Side-chain preferences of a minibinder against dUTPase

A tyrosine set in a loop offers its broad aromatic ring at the site studied here, a surface otherwise made of strands, further loops and a short stretch of helix. It belongs to deoxyuridine 5'-triphosphate nucleotidohydrolase (dUTPase), the enzyme that hydrolyses dUTP to dUMP. The binder is a helical miniprotein of 88 residues.

Target sequence: MGADEPAGPPELLIQRLREDAQVPERAYAGDAGLDLAACEAVELGPGERAVVATGLAVAIPEGYAGFVQPRSGLAATRGISVVNSPGLVDAGYRGEIKVVLLNTDPRETFTAEAGERIAQLVVLPVPALSVREVEELPPSERGTRGFGSSRAGRS

Starting binder sequence: SEIMRKFLKANYSKDGMKQLIAQGEHFLENPALYRKRMDEAFEELRNSESYTEDDEEWIEMFLAFFDSGGAQAFTRGAVAILKDLVAE

The two are predicted to dock like this:
């Protein structure tokens, strides 16, 4: 019978740890991103930080890692930083995903309701690498210019 | 890095990308400040009534990634890609 499965991407399994946790509704997020919602209300005065629960745990497939990243509108419009960005979630972690928020606005208080999206989980492949010591690195097309597509002499 | 490029292009406006670049560069220029911020946040978590053994595993995983230079390397790569995307 021919090839039996062009495997789609491996599954990301998600467990709700709290009844009011928001499981992301997007069937996909491009290849990678899932919105993470606060499981509890948040209030941060200027310069304040908090560890915010999502109520979710995940099973990252082997060969991948998850990275907690800021949500694009939050940083640009409300001065919020995700302090643990990039926040690694490795394939073996089964605890709750949490997000460390910092209000970088010098004057305005940030508030978010329970259920408000505060970050993204990005799941990316991570290479399995062997380490081999060599006495000299092989040359590369970039040489002293670094890696890239151009032959222009920038070095 | 092609997967990262695709993700960033799909999820961020150019203005959002510029903000990420600024945050990433600030992190790279001030790693001790960010380490201190994380230590303070994690200590607050450790002192909370909701603290669990899973939280300690999460803290250790994140700090190991930070202390190994992994977070910095990831951020440098992401910033380079973001700068390329903004220039398009």
């Amino acid at each position: 019978m021919g090839a039996d499965e062009p495997a789609g991407p491996p599954e990301l399994l998600i467990q709700r740890l709290r009844e009011d946790a928001q499981v992301p509704e997007r069937a996909y997020a491009g290849d990678a991103g899932l919105d993470l919602a606060a499981c509890e209300a948040v209030e941060l005065g200027p310069g304040e930080r908090a560890v915010v629960a999502t109520g979710l745990a995940v099973a990252i497939p082997e060969g991948y890692a998850g990275f907690v990243q800021p949500r694009s509108g939050l940083a640009a419009t409300r001065g919020i930083s995700v302090v643990n960005s990039p926040g690694l979630v490795d394939a073996g972690y089964r605890g709750e995903i949490k997000v460390v928020l910092l209000n970088t606005d010098p004057r305005e208080t940030f508030t978010a309701e329970a259920g408000e999206r505060i970050a993204q989980l990005v799941v990316l492949p991570v290479p399995a690498l062997s380490v081999r010591e060599v006495e000299e690195l092989p040359p590369s097309e970039r040489g002293t210019r670094g890696f890239g597509s151009s032959r222009a002499g920038r070095s | 890095s092609e997967i990262m490029r695709k993700f960033l292009k799909a999820n961020y406006s150019k203005d959002g990308m510029k903000q990420l670049i600024a945050q990433g560069e600030h992190f790279l220029e001030n790693p001790a400040l960010y380490r201190k911020r994380m230590d303070e946040a994690f200590e607050e978590l450790r002192n909370s009534e909701s603290y669990t053994e899973d939280d300690e595993e999460w803290i250790e995983m994140f700090l190991a990634f930070f202390d190994s230079g992994g977070a910095q390397a990831f951020t440098r790569g992401a910033v380079a890609i973001l700068k390329d995307l903004v220039a398009e």

All structures and binding effects described here are predicted by a model, and none is an experimental finding. Each mutant is made from, and ranked against, the best design so far, called the template. The first template is the starting binder, which cannot be placed on the target with confidence.

Relative to this template, A41F with D54M makes the predicted interaction with the target weaker. The changes put a large ring on binder helix 3 and remove a negative charge from helix 4. Neither design has a reliable bound structure, so contacts cannot explain the decline, and the effects of the two changes cannot be separated. Both are set aside.

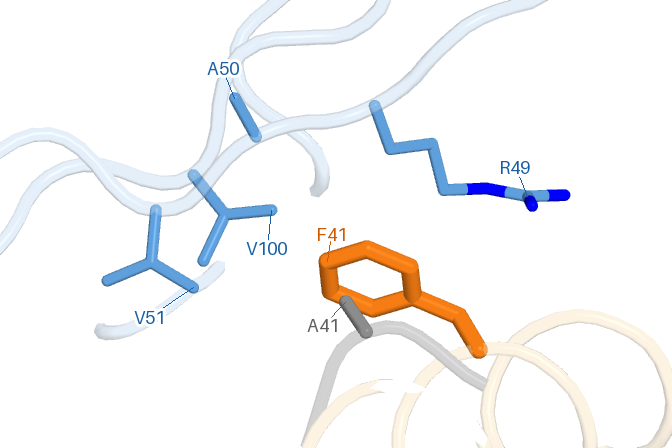
The A41F change beside target R49, V51 and V100, with the old side chain in gray, the new one in orange and target residues in blue. Only one of the repeated predictions is pictured each time, with dashes for its possible hydrogen bonds; the text goes by what most predictions agree on, which may be fewer bonds.

For this binder, E44H is predicted to hinder binding. An acidic side chain on helix 3 becomes a shorter, mostly neutral imidazole. The charge may be useful here, but the placement of the mutant is too uncertain to show why. The template keeps E44.

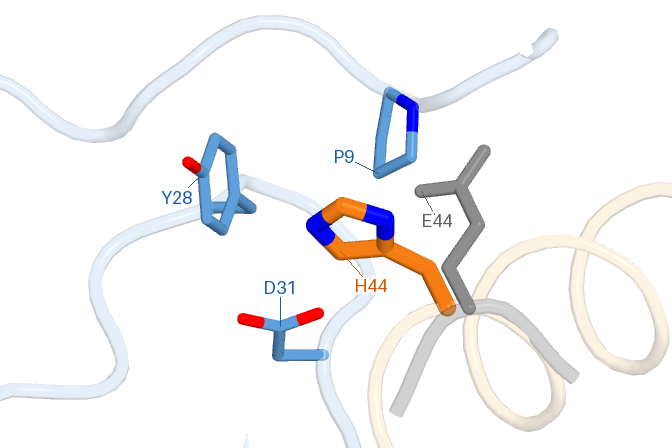
The E44H change, with the old binder laid onto the new pose and target P9, Y28 and D31 drawn.

Compared with the template, F7M does not appreciably alter the modelled association with the target. A flexible hydrophobic chain replaces an aromatic one on helix 1, and the binding mode remains unresolved. The starting binder stays as the template.

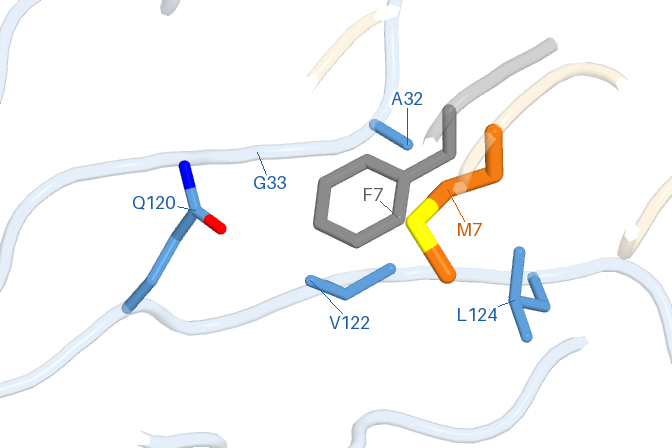
The F7M change near target G33, Q120, V122 and L124.

The mutant carrying Y12S and Q19A, set against the template, is predicted to be a far stronger binder. It also takes up a well-defined position on the target. Binder S12, in the loop after helix 1, hydrogen bonds to target S72, while A19 on helix 2 rests against target A75 and A76. Both new side chains are smaller than the old ones, which plausibly lets the binder approach this target helix closely, although neither change can be credited alone. This mutant becomes the template.

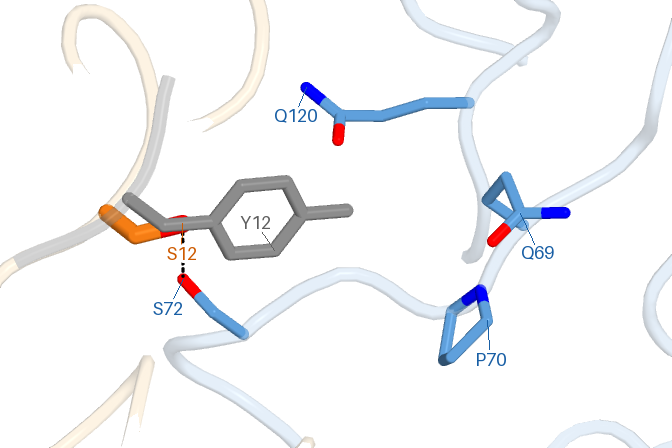
The Y12S change near target Q69, P70, S72 and Q120.

Together, the E44D and D55L changes badly hurt predicted binding. In the template, binder E44 forms a salt bridge with target R49, and D55 on helix 4 lies against target K98 and pairs with its charge. Aspartate at 44 keeps the charge but has less reach, and leucine at 55 cannot form a salt bridge at all. The mutant has no dependable placement, so disruption of either pairing is only an inference. Neither change is kept.

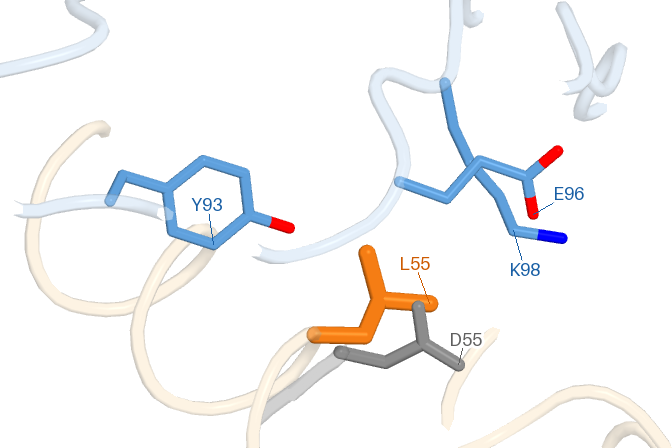
The D55L change beside target Y93, E96 and K98.

Relative to the template, W58E makes the computed interaction far weaker. The tryptophan on binder helix 4 lies against target V51, K98 and the loop tyrosine, Y93, whereas the glutamate mutant can no longer be positioned reliably. An acid might seem a good partner for K98, but it apparently cannot replace the broad nonpolar face of the indole. W58 stays.

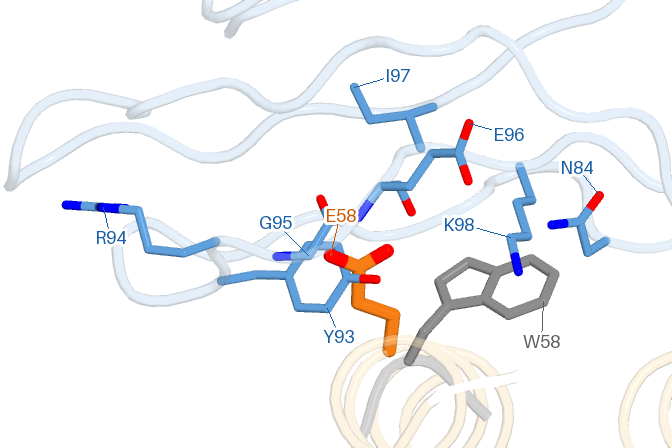
The W58E change, with the mutant laid onto the earlier design's pose, near target N84, Y93, E96 and K98.

For this binder, R37M is predicted to help binding greatly. The arginine on helix 3 touches target L102. Methionine keeps that contact and adds packing against target V83 and R49, along with a backbone hydrogen bond to R49. An uncharged, flexible chain probably suits the valine and leucine better, and it also removes a positive charge from the neighbourhood of the target arginine. R37M joins the template.

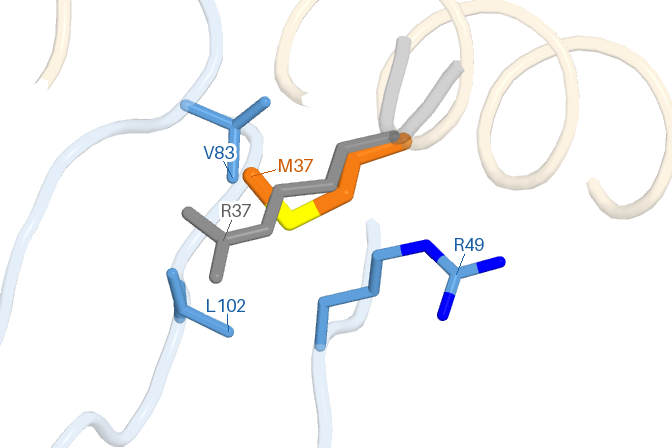
The R37M change among target R49, V83 and L102.

Compared with the new template, A19Y with W58M weakens the modelled association. Tyrosine at binder position 19 meets the same target residues as alanine, A75 and A76. Methionine at 58 holds on to target Y93 and K98 but loses V51 and V100. Elsewhere, binder A41 and F42 gain contact with target V100, and binder F62 with target L88, without making up the difference. The loss of the indole is a plausible cause, in keeping with W58E, but added bulk at 19 may contribute. The template is unchanged.

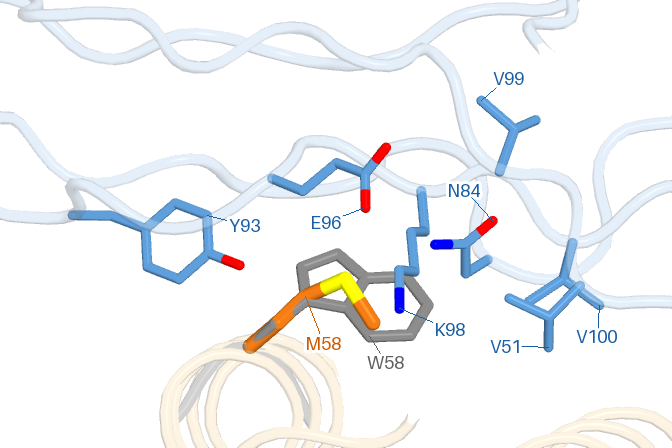
The W58M change near target V51, Y93, K98 and V100.

The G16L mutant, set against the template, is expected to be a far weaker binder. Glycine on binder helix 2 only grazes target S72 and A76. Leucine packs against both and against G73, but target S72 loses its hydrogen bond from binder S12 and its contact with binder L20. The larger side chain seems to act as a wedge, gaining local contact at its neighbours' expense. Glycine is retained.

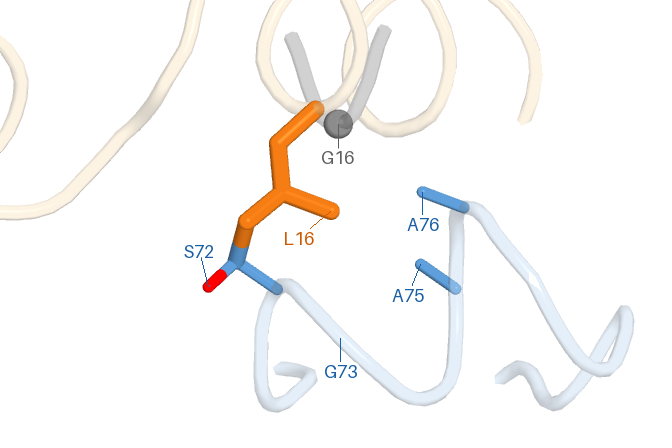
The G16L change facing target S72, G73, A75 and A76.

The paired D54S and F74V changes are roughly neutral for predicted binding. Binder D54 lies against target G95, while serine only brushes Y93, G95 and E96. On binder helix 5, F74 spans target F67, Q69, P86 and L124, of which valine reaches just P86. The contacts do not explain why this lost packing costs so little. With no gain, the mutant is not carried forward.

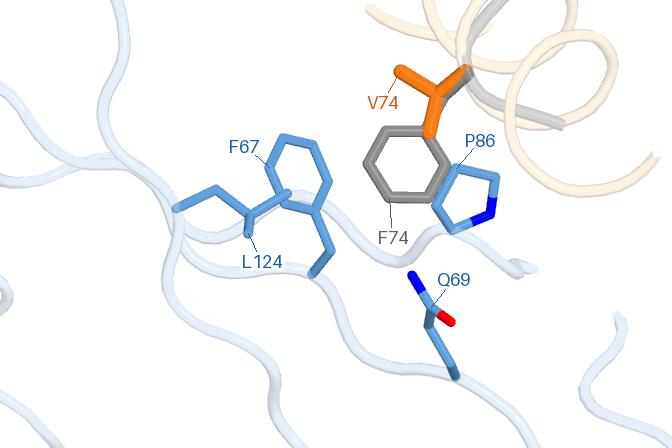
The F74V change beside target F67, Q69, P86 and L124.

Relative to the template, D15F makes the predicted interaction far weaker. The aspartate on binder helix 2 makes only glancing contact with target A76, and phenylalanine packs against that residue, so the contacts alone do not account for the drop. The ring may be too bulky this near the target helix, or the aspartate may stabilize the start of its own helix. D15 remains.

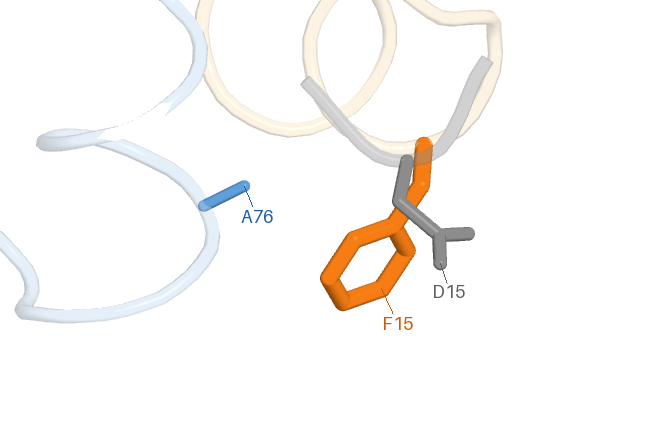
The D15F change next to target A76.

For this binder, G16Y with A41G is predicted to hinder binding severely. In the template, binder G16 just reaches target S72 and A76, and A41 sits lightly against target R49, V51 and V100. No trustworthy bound structure emerges for the mutant. Crowding at 16 would agree with G16L, though glycine at 41 could also destabilize helix 3. Both changes are discarded.

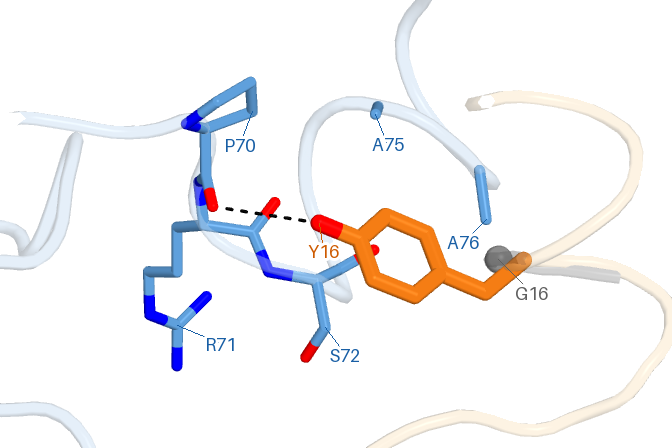
The G16Y change near target P70, S72, A75 and A76.

Compared with the template, E57F with A71V greatly weakens the computed association. Each binder position keeps its target partner, Y93 for 57 on helix 4 and P86 for 71 on helix 5. The losses lie elsewhere, as binder M37, W58 and F65 part from target V83, V51 and P86, respectively. Extra bulk at one or both positions may shift the binder enough to loosen packing across the interface. The template stands.

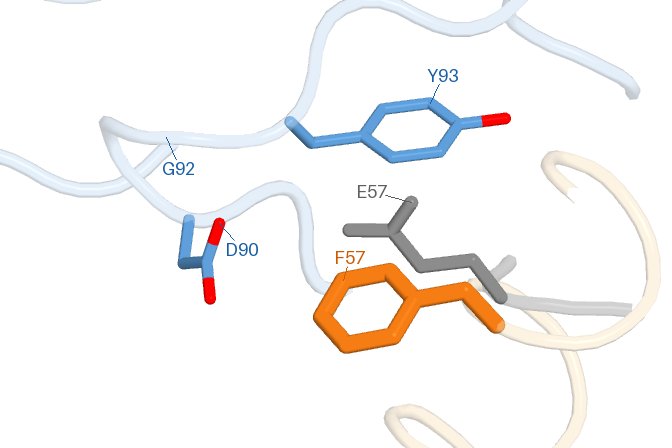
The E57F change beside target D90, G92 and Y93.

The M61R mutant, set against the template, is predicted to be an about equivalent binder. Methionine on helix 4 covers target L88, V89, D90 and Y93. Arginine still touches D90 and Y93 and forms a salt bridge with D90, but it gives up L88 and V89, and binder W58 loses target V100. The charge pairing appears to offset the lost nonpolar contact, and M61 is kept.

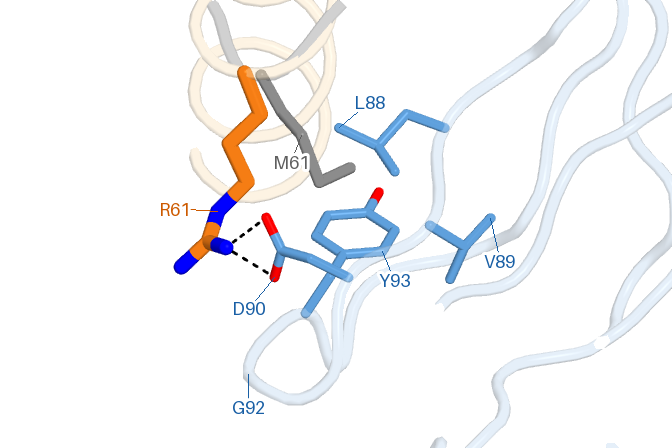
The M61R change among target L88, V89, D90 and Y93.

The F62Q change helps predicted binding. Phenylalanine on binder helix 4 rests against target N84 and G87, whereas glutamine hydrogen bonds to N84 and to the backbone of target L88. This patch presents polar groups, and an amide probably satisfies them where a ring merely covers them. The gain comes even though binder W58 loses its packing with target V100, and binder A71 with target P86. F62Q enters the template.

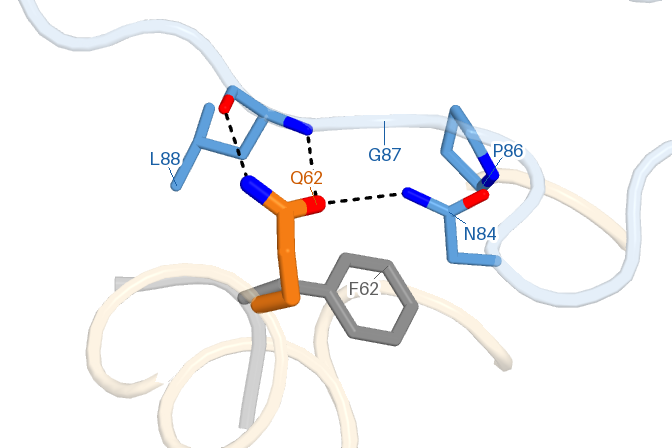
The F62Q change near target N84, P86, G87 and L88.

Relative to this template, F7N makes the modelled interaction neither clearly stronger nor weaker. Phenylalanine on binder helix 1 contacts target G33, Q120 and V122. Asparagine stays against V122 and hydrogen bonds to target D31 and Q120, in what looks like an even trade of packing for polar contact. F7 is retained.

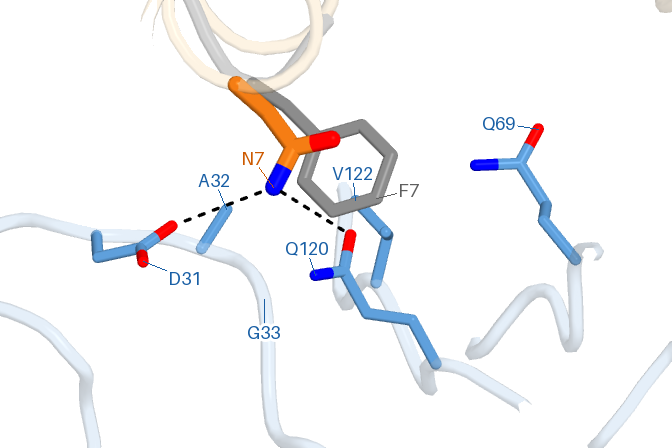
The F7N change near target D31, G33, Q120 and V122.

For this binder, A71F is predicted to be essentially binding-neutral. Alanine on helix 5 scarcely reaches target S85 and P86, while phenylalanine lies against N84 and P86. There is evidently room for a ring in this template, which cautions against blaming size at 71 for the outcome of E57F with A71V. The added contact brings no clear benefit, and the change is not adopted.

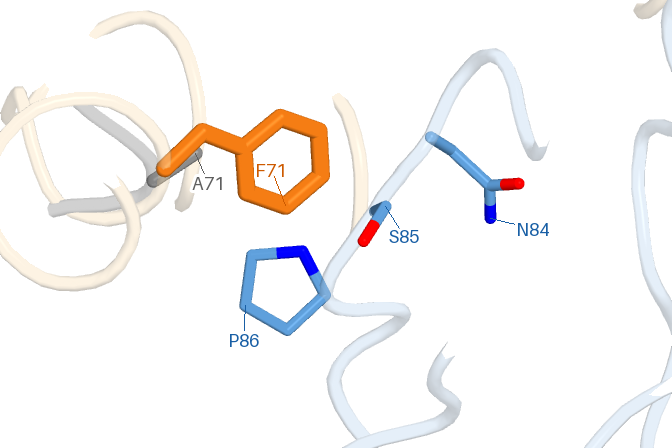
The A71F change beside target N84, S85 and P86.

The best design of the series carries Y12S, Q19A, R37M and F62Q. It ranks far above the starting binder in predicted binding, and its interface is modelled with confidence.

Final binder sequence: SEIMRKFLKANSSKDGMKALIAQGEHFLENPALYRKMMDEAFEELRNSESYTEDDEEWIEMQLAFFDSGGAQAFTRGAVAILKDLVAE

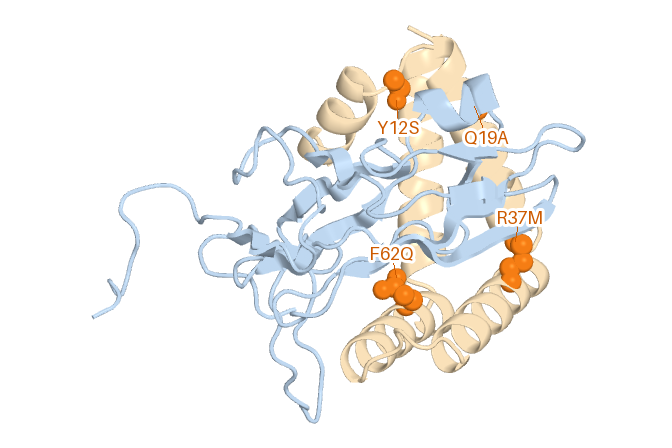
The whole final complex, with the target in pale blue, the binder in pale orange and the side chains that differ from the start as orange spheres.

The predictions favor a binder that keeps its side chains small where it meets the target helix bearing S72, A75 and A76. That means glycine at 16, together with a hydrogen-bonding serine at 12 and alanine at 19, the last two supported as a pair. Aspartate is also preferred to phenylalanine at 15. Against the target's strands, they favor methionine at binder position 37 for target V83 and L102, and tryptophan at 58 to span target V51, K98 and the loop residue Y93. At 62 they favor an amide able to bond with target N84 and the L88 backbone. Acids complete the modelled interface, with binder E40 and E44 facing target R49 and binder D55 facing target K98, although E40 is untested and D55 is changed only alongside E44.

Binder positions 7 and 61 appear to accept either nonpolar packing or a matched polar contact, and the predictions also tolerate a ring at 71 and smaller residues at 54 and 74 together. What they disfavor is bulk at 15 or 16, replacement of the indole at 58, arginine at 37, disturbance of the acids at 44 and 55, and the combinations of A41F with D54M and E57F with A71V. Enlarging a side chain to add contact brings no predicted gain in these mutants, and the favored designs instead match each patch in size and polarity.